# Shaping a nanobody against a bacterial RidA protein

The target was a bacterial protein of the RidA family. Its site consisted of a helical surface, mixing hydrophobic and charged side chains, and the neighbouring loops.

Target sequence: MSRQNIGKIRSGSGGQSLPFSPAVRAGDFVYVSGQTAMNDQGEIESGGIEFQSHKVFEIIKNILEIAGCKMEDVIKVNVWLDDTRDFAGFNSVFIKHFPKNPPARSTVQSKLVVDAKIEADVVAYKQLS

Starting nanobody: DVQLVESGGGLVQAGGSLRLSCAASGFISNVRFMYWGRQAPGKGREWVSFIILEDGIIAYASSVKGRFTISRDNAKNTLYLQMNNLKPEDTALYYCAKFGVTEEVEPYDSWGQGTQVTVSS

Folding the sequences together gives this model.
Amino acid sequence: MSRQNIGKIRSGSGGQSLPFSPAVRAGDFVYVSGQTAMNDQGEIESGGIEFQSHKVFEIIKNILEIAGCKMEDVIKVNVWLDDTRDFAGFNSVFIKHFPKNPPARSTVQSKLVVDAKIEADVVAYKQLS
Amino acid sequence: DVQLVESGGGLVQAGGSLRLSCAASGFISNVRFMYWGRQAPGKGREWVSFIILEDGIIAYASSVKGRFTISRDNAKNTLYLQMNNLKPEDTALYYCAKFGVTEEVEPYDSWGQGTQVTVSS
Repeated sequence: MSRQNIGKIRSGSGGQSLPFSPAVRAGDFVYVSGQTAMNDQGEIESGGIEFQSHKVFEIIKNILEIAGCKMEDVIKVNVWLDDTRDFAGFNSVFIKHFPKNPPARSTVQSKLVVDAKIEADVVAYKQLS
Repeated sequence: DVQLVESGGGLVQAGGSLRLSCAASGFISNVRFMYWGRQAPGKGREWVSFIILEDGIIAYASSVKGRFTISRDNAKNTLYLQMNNLKPEDTALYYCAKFGVTEEVEPYDSWGQGTQVTVSS
């Protein structure tokens, strides 16, 4: 296998297909697109960083399972936080999703292109048999 | 295919208690977590409490922590929210929601119609 799009391309709020895949497999590597806590109606329930972070990682976990991977296969996580004051709350969630052998991680403050507290993506590695 | 039906709402005086139920029916094997949300008149939806089904992780919004308790029935498919020491600001339509995947492995959220909770002072 050389390259494979993973998952169904989602529709945007106007019904048009989004211009990116949920994930792409390249050999033993899986690259997951950035995820926010946005629901399938393009909405995000209000609340603190804990709810949004948990939902983001459950979405990522679901996409990884489509690719035949688990959270333990994640080798890199990129995280964008809207507010630096959410870093501790985010870390408390991160530990629950990566309790052992944590991946490499980048965490930065940035405004997001949607009204969300967090966006994250991952790279997973799982040698195919 | 999962249908969510909330019940247990009503009118209660401040300081009182209510127990909300959410009956889930249909195909739920791909549900990731279930949660309670609420929407007050003229406001957006906000999360209240969730449980991650695989891991059993539970969390609460700061505004309800210590007063509300989420739980599941061992008979499966029913989510509860025990609401104690209710305040007028808890007045809202309370809805049960789930996040999961379809058989096509597509992420989705869905909600019930909600049950009204009104807390009088």

Every structure and effect on binding here was computed, not measured. Each variant was built on the best design so far, the incumbent, and compared with it. Numbering runs sequentially along each chain, not by an antibody scheme.

## 1. Pro107 to Tyr

With Pro107 to Tyr in CDR3, the binder was predicted to grip about as well as before. Proline had only grazed target Arg10. Tyrosine hydrogen-bonded to target Arg10 and Gln35 and lay against Asn39 and Ile59, but binder Arg45 lost its salt bridge to target Glu43. Gains and losses may have cancelled, and the incumbent stayed.

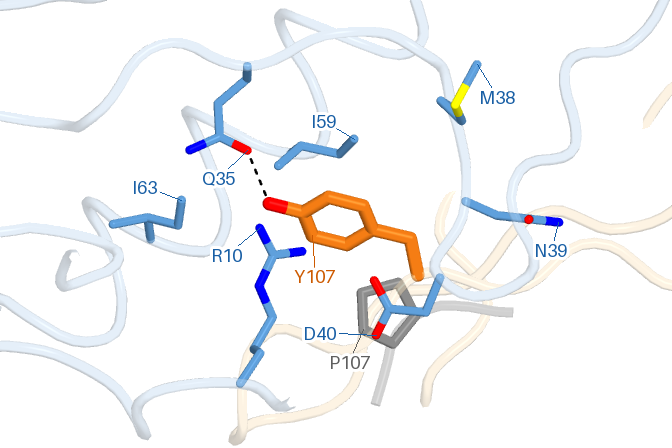
Pro107 (gray) to Tyr (orange) near target Arg10, Gln35 and Asn39 (blue), with the old binder overlaid on the new pose. In every panel, a dashed line is a polar contact in that particular model; a bond that most other predictions lack is treated as absent in the text.

## 2. Val105 to Ala

For Val105 to Ala in CDR3, the computed verdict was an improved binder. Valine had rested on target Ile66, whereas alanine met Pro22 and made a backbone hydrogen bond to Arg10, suggesting that the loop had settled differently. This variant became the incumbent.

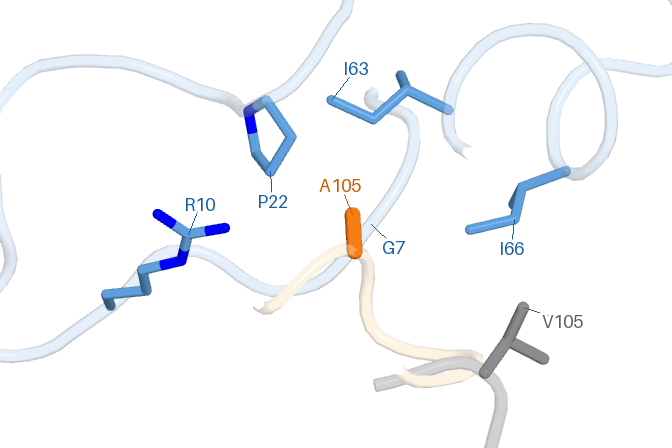
Val105 to Ala near target Arg10, Pro22 and Ile66, with the old binder overlaid on the new pose.

## 3. Phe33 to Tyr and Ile57 to Leu

Under Phe33 to Tyr in CDR1 and Ile57 to Leu in CDR2, predicted affinity fell. Tyrosine kept target Phe51 and Lys55 but exchanged His54 for Glu58, while leucine preserved the contacts with target His54 and Lys96. The added hydroxyl may have suited this patch poorly, though either change could have been responsible.

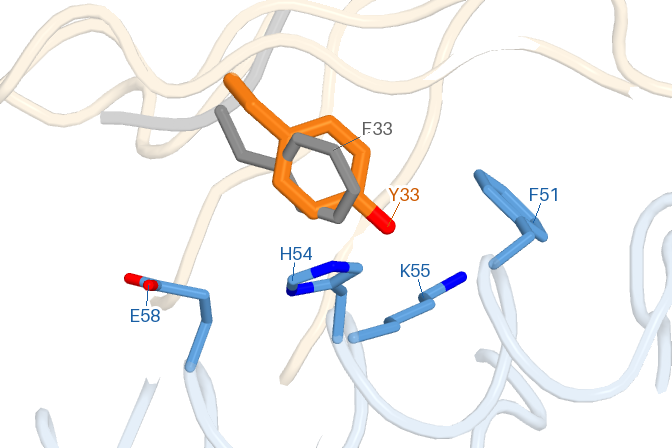
Phe33 to Tyr beside target Phe51, His54, Lys55 and Glu58.

## 4. Phe33 to Tyr and Glu104 to Arg

With Phe33 to Tyr and, in CDR3, Glu104 to Arg, the modelled grip weakened. This time tyrosine lost both target Phe51 and His54. Binder Glu104 had lain against target Lys8, their backbones hydrogen-bonded; arginine gave that up and brought two positive charges together. Both changes were plausible liabilities.

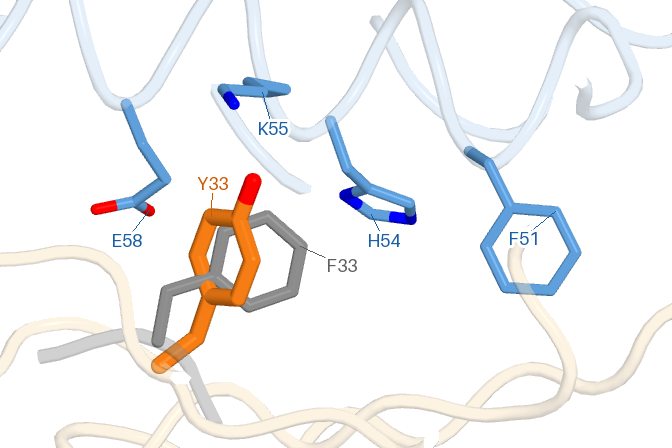
Phe33 to Tyr among target Phe51, His54, Lys55 and Glu58.

## 5. Ile57 to Asn

Ile57 to Asn gave an impaired binder in the prediction. Isoleucine had leaned on target His54 and Lys96, but asparagine merely brushed Lys96. Because the change came alone, it suggested that hydrophobic contact at this CDR2 position mattered, even against polar residues, whose rings and carbon chains offer surfaces to cover.

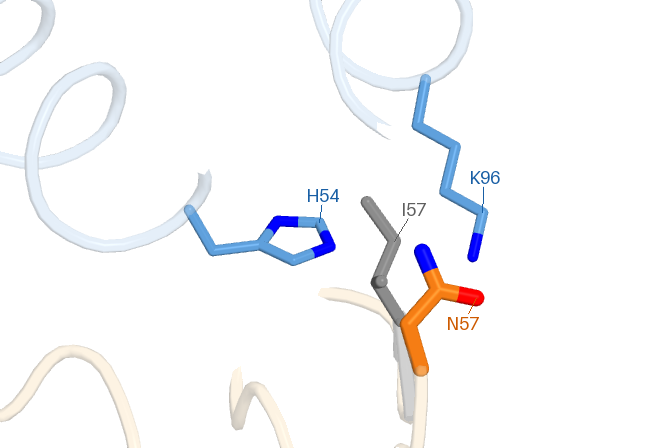
Ile57 to Asn beside target His54 and Lys96.

## 6. Asp55 to Trp and Thr102 to His

Under Asp55 to Trp in CDR2 and Thr102 to His in CDR3, computed affinity dropped sharply. Aspartate, despite sitting near target Glu58, had formed a salt bridge with Lys61. Tryptophan traded it for contact with target Lys96 and His97. Threonine had scarcely reached target Ile66, and histidine found no stable partner. The lost bridge was a plausible cause, though not an isolated one.

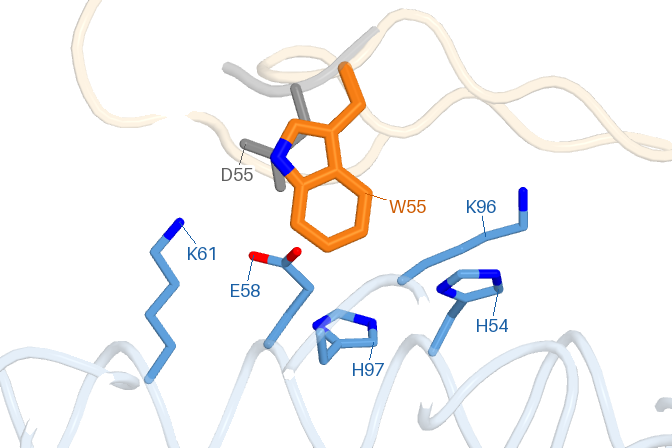
Asp55 to Trp near target Glu58, Lys61, Lys96 and His97.

## 7. Phe99 to Asp

With Phe99 to Asp in CDR3, the binder was expected to grip far worse. The ring had covered target Lys55 and Ile59. Aspartate gained a salt bridge to Lys55 but left Ile59, and binder Arg45 and Trp47 lost their backbone hydrogen bonds to target Ser46. The new charge pair apparently could not repay the lost packing and the cost of stripping water from a carboxylate.

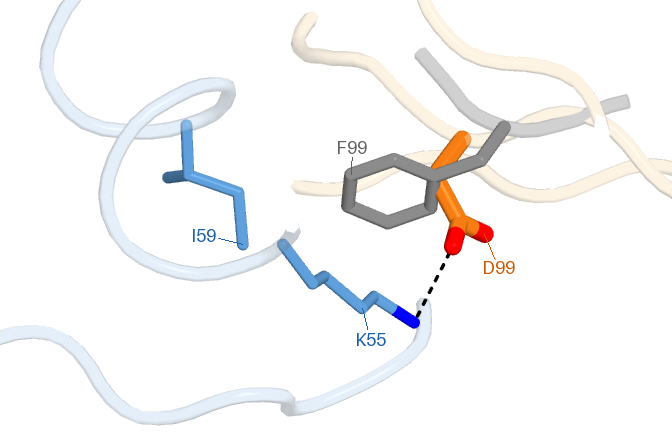
Phe99 to Asp beside target Lys55 and Ile59.

## 8. Phe33 to Val and Asp109 to Ile

For Phe33 to Val with Asp109 to Ile in CDR3, the predicted verdict was a severely impaired binder. Phenylalanine had touched target Phe51, His54 and Lys55, while aspartate had hydrogen-bonded to Asn39 and paired with Lys55. The variant could not be placed reliably on the target, so no new contacts could explain the result.

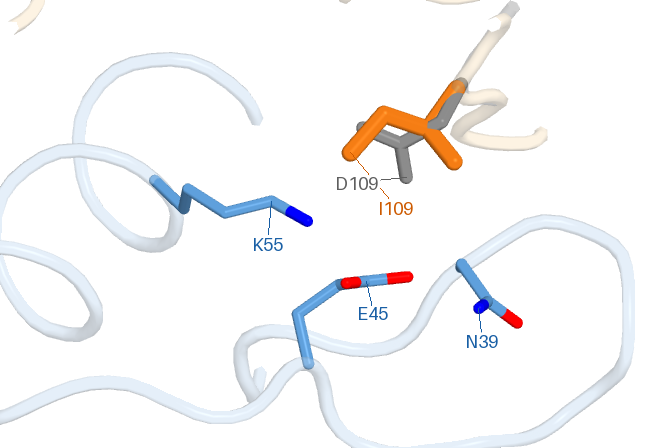
Asp109 to Ile, shown with target Asn39, Glu45 and Lys55.

## 9. Phe33 to Met and Phe50 to Leu

Under Phe33 to Met and, in CDR2, Phe50 to Leu, predicted affinity rose. Methionine retained target Phe51 and Lys55 but not His54, and leucine met Phe51 and His54 as the ring had. No new contact explained the gain, though two nonaromatic side chains may have fitted around target Phe51 more comfortably. Both changes were carried forward.

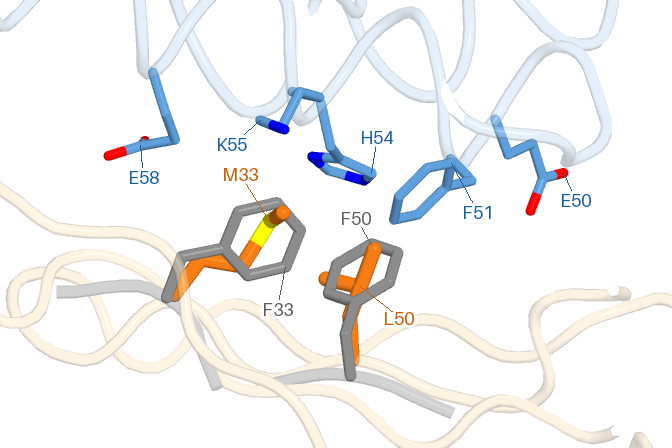
Phe33 to Met and Phe50 to Leu around target Phe51, His54 and Lys55.

## 10. Ala105 to Trp

With Ala105 to Trp, the modelled grip stayed about the same. In this incumbent, alanine only skimmed target Asn62 and Ile66. Tryptophan pressed against both and Gly7, with a backbone hydrogen bond to Arg10, while binder Tyr35 lost its hydrogen bond to target Glu45. Small size was evidently not essential here, but alanine stayed.

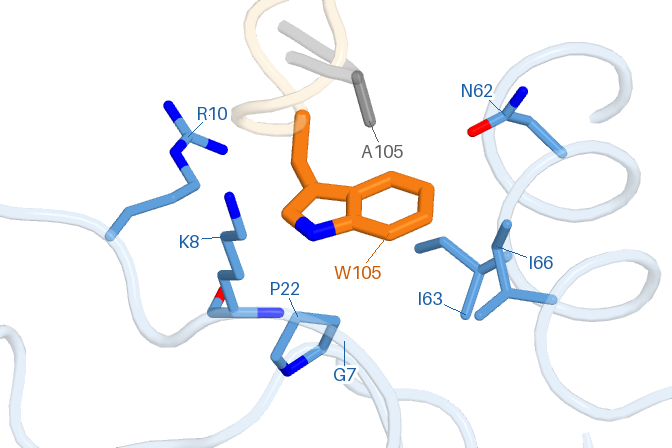
Ala105 to Trp near target Gly7, Arg10, Asn62 and Ile66, with the old binder overlaid on the new pose.

## 11. Arg32 to His and Leu50 to Tyr

Arg32 to His in CDR1, with Leu50 to Tyr, was computed to impair binding. Histidine gave up arginine's salt bridge to target Glu65 and hydrogen-bonded to Glu58 and Asn62. Tyrosine still touched target Phe51 and His54, but the pose shifted and binder Asp55 lost its bridge to target Lys61. The larger residue at position 50 may have displaced the binder.

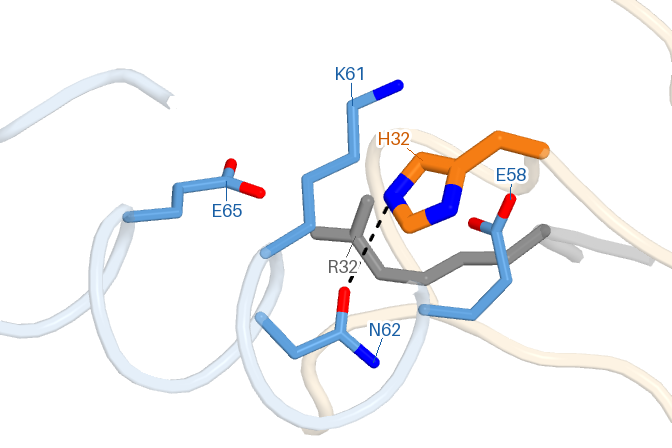
Arg32 to His near target Glu58, Lys61, Asn62 and Glu65.

## 12. Arg32 to Ser and Glu106 to Gln

Under Arg32 to Ser and, in CDR3, Glu106 to Gln, expected affinity moved upward. Serine also gave up target Glu65 for hydrogen bonds to Glu58 and Asn62, removing a positive charge near Lys61. Glutamine bonded to the backbone of target Lys8, which glutamate had hardly reached. Histidine had made the same bonds as serine in a losing pair, so those bonds alone did not guarantee a gain. Both changes entered the incumbent.

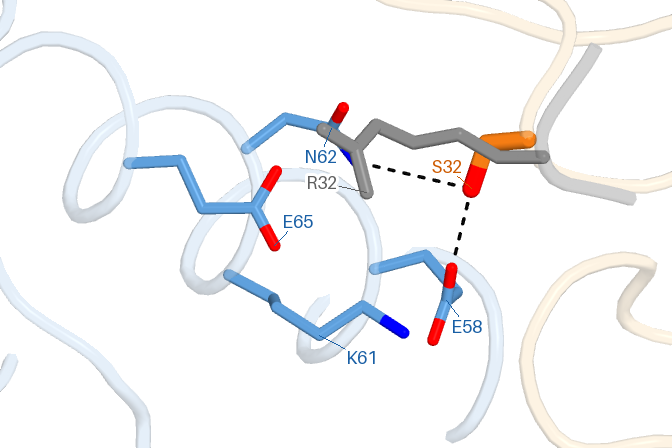
Arg32 to Ser near target Glu58, Lys61, Asn62 and Glu65.

## 13. Ile52 to Arg and Tyr108 to His

With Ile52 to Arg in CDR2 and Tyr108 to His in CDR3, the predicted grip loosened. Isoleucine had spanned target His54 and Glu58. Arginine left His54, paired with Glu58 and hydrogen-bonded to His97, while binder Asp55 lost its bridge to target Lys61. Histidine kept tyrosine's contact with target Asp40. Exchanging one salt bridge for another may not have covered the lost packing.

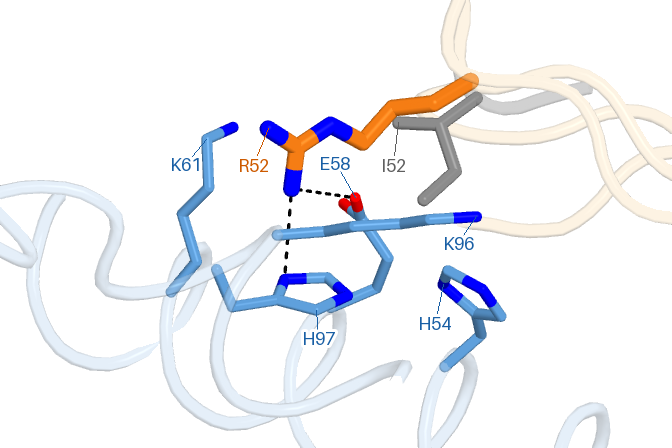
Ile52 to Arg among target His54, Glu58, Lys61 and His97.

## 14. Ser32 to Pro and Ile52 to Trp

For Ser32 to Pro with Ile52 to Trp, the computed verdict was a much poorer binder. Proline, which cannot donate hydrogen bonds, touched target Glu58 but lost the bonds to it and Asn62. Tryptophan kept target His54 and swapped Glu58 for His97. Lost bonding, added bulk or both could have been responsible.

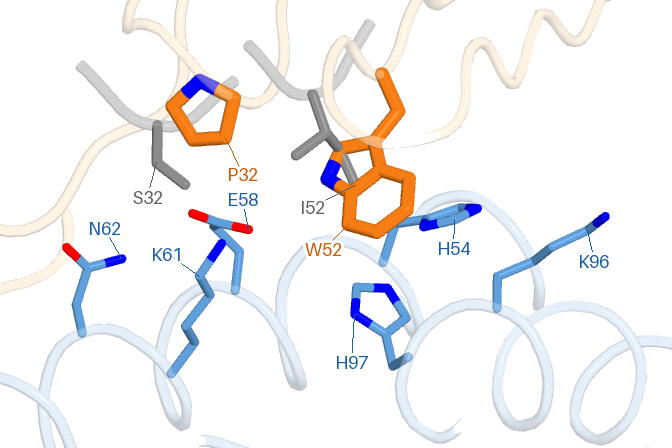
Ile52 to Trp and Ser32 to Pro near target His54, Glu58, Asn62 and His97.

## 15. Leu50 to Phe and Asp109 to Glu

Under Leu50 to Phe and Asp109 to Glu, modelled affinity declined. Phenylalanine retained target Phe51 and His54. Glutamate kept the bridge to target Lys55 and added hydrogen bonds to Asn39 and Asp40, although binder Tyr35 lost its bond to target Glu45. These contacts did not clearly explain the decline, which was consistent with a preference for leucine at position 50.

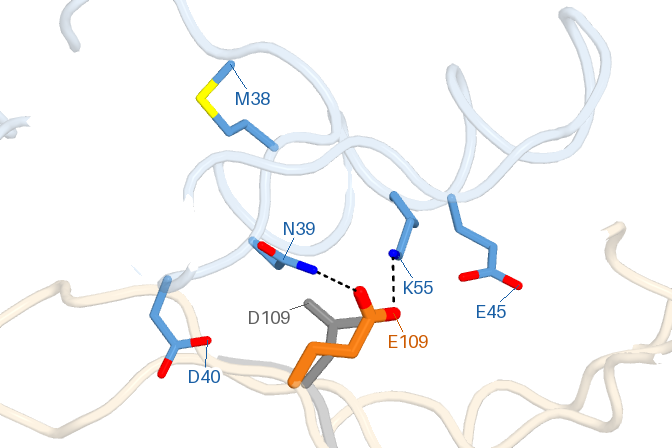
Asp109 to Glu near target Asn39, Asp40, Glu45 and Lys55.

## The best design

Variant 12 was the overall best, with a confidently modelled interface and far better predicted binding than the start. It carried Arg32 to Ser, Phe33 to Met, Phe50 to Leu, Val105 to Ala and Glu106 to Gln.

Final sequence: DVQLVESGGGLVQAGGSLRLSCAASGFISNVSMMYWGRQAPGKGREWVSLIILEDGIIAYASSVKGRFTISRDNAKNTLYLQMNNLKPEDTALYYCAKFGVTEEAQPYDSWGQGTQVTVSS

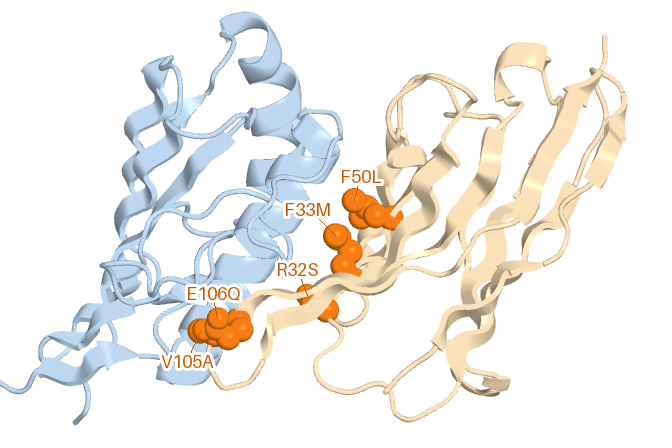
The final complex, with the target pale blue, the binder pale orange and the changed side chains as orange spheres.

## What this target wants

The predictions favored hydrophobic cover for the helical surface: binder Phe99 on target Lys55 and Ile59, Ile57 on Lys96, and Ile52 on His54 and Glu58. Binder Met33 and Leu50 together did better than two phenylalanines, alongside Tyr35 and Trp47, which rested on target Phe51.

Around that core, they favored matched polar groups. Binder Ser32 bonded to target Glu58 and Asn62, binder Glu54 and Asp55 paired with target Lys61, and binder Asp109 paired with target Lys55. Binder residues 104 to 106 held target Lys8 and Arg10 through hydrogen bonds involving the backbone, with alanine preferred over valine at 105 and tryptophan tolerated.

The clearest things to avoid, from single changes, were aspartate at binder position 99 and asparagine at 57. Paired changes argued more tentatively against rings at 50, tyrosine at 33, proline at 32, large residues at 52, and removing the acids at 55, 104 or 109. An added salt bridge or hydrogen bond did not by itself ensure better predicted binding.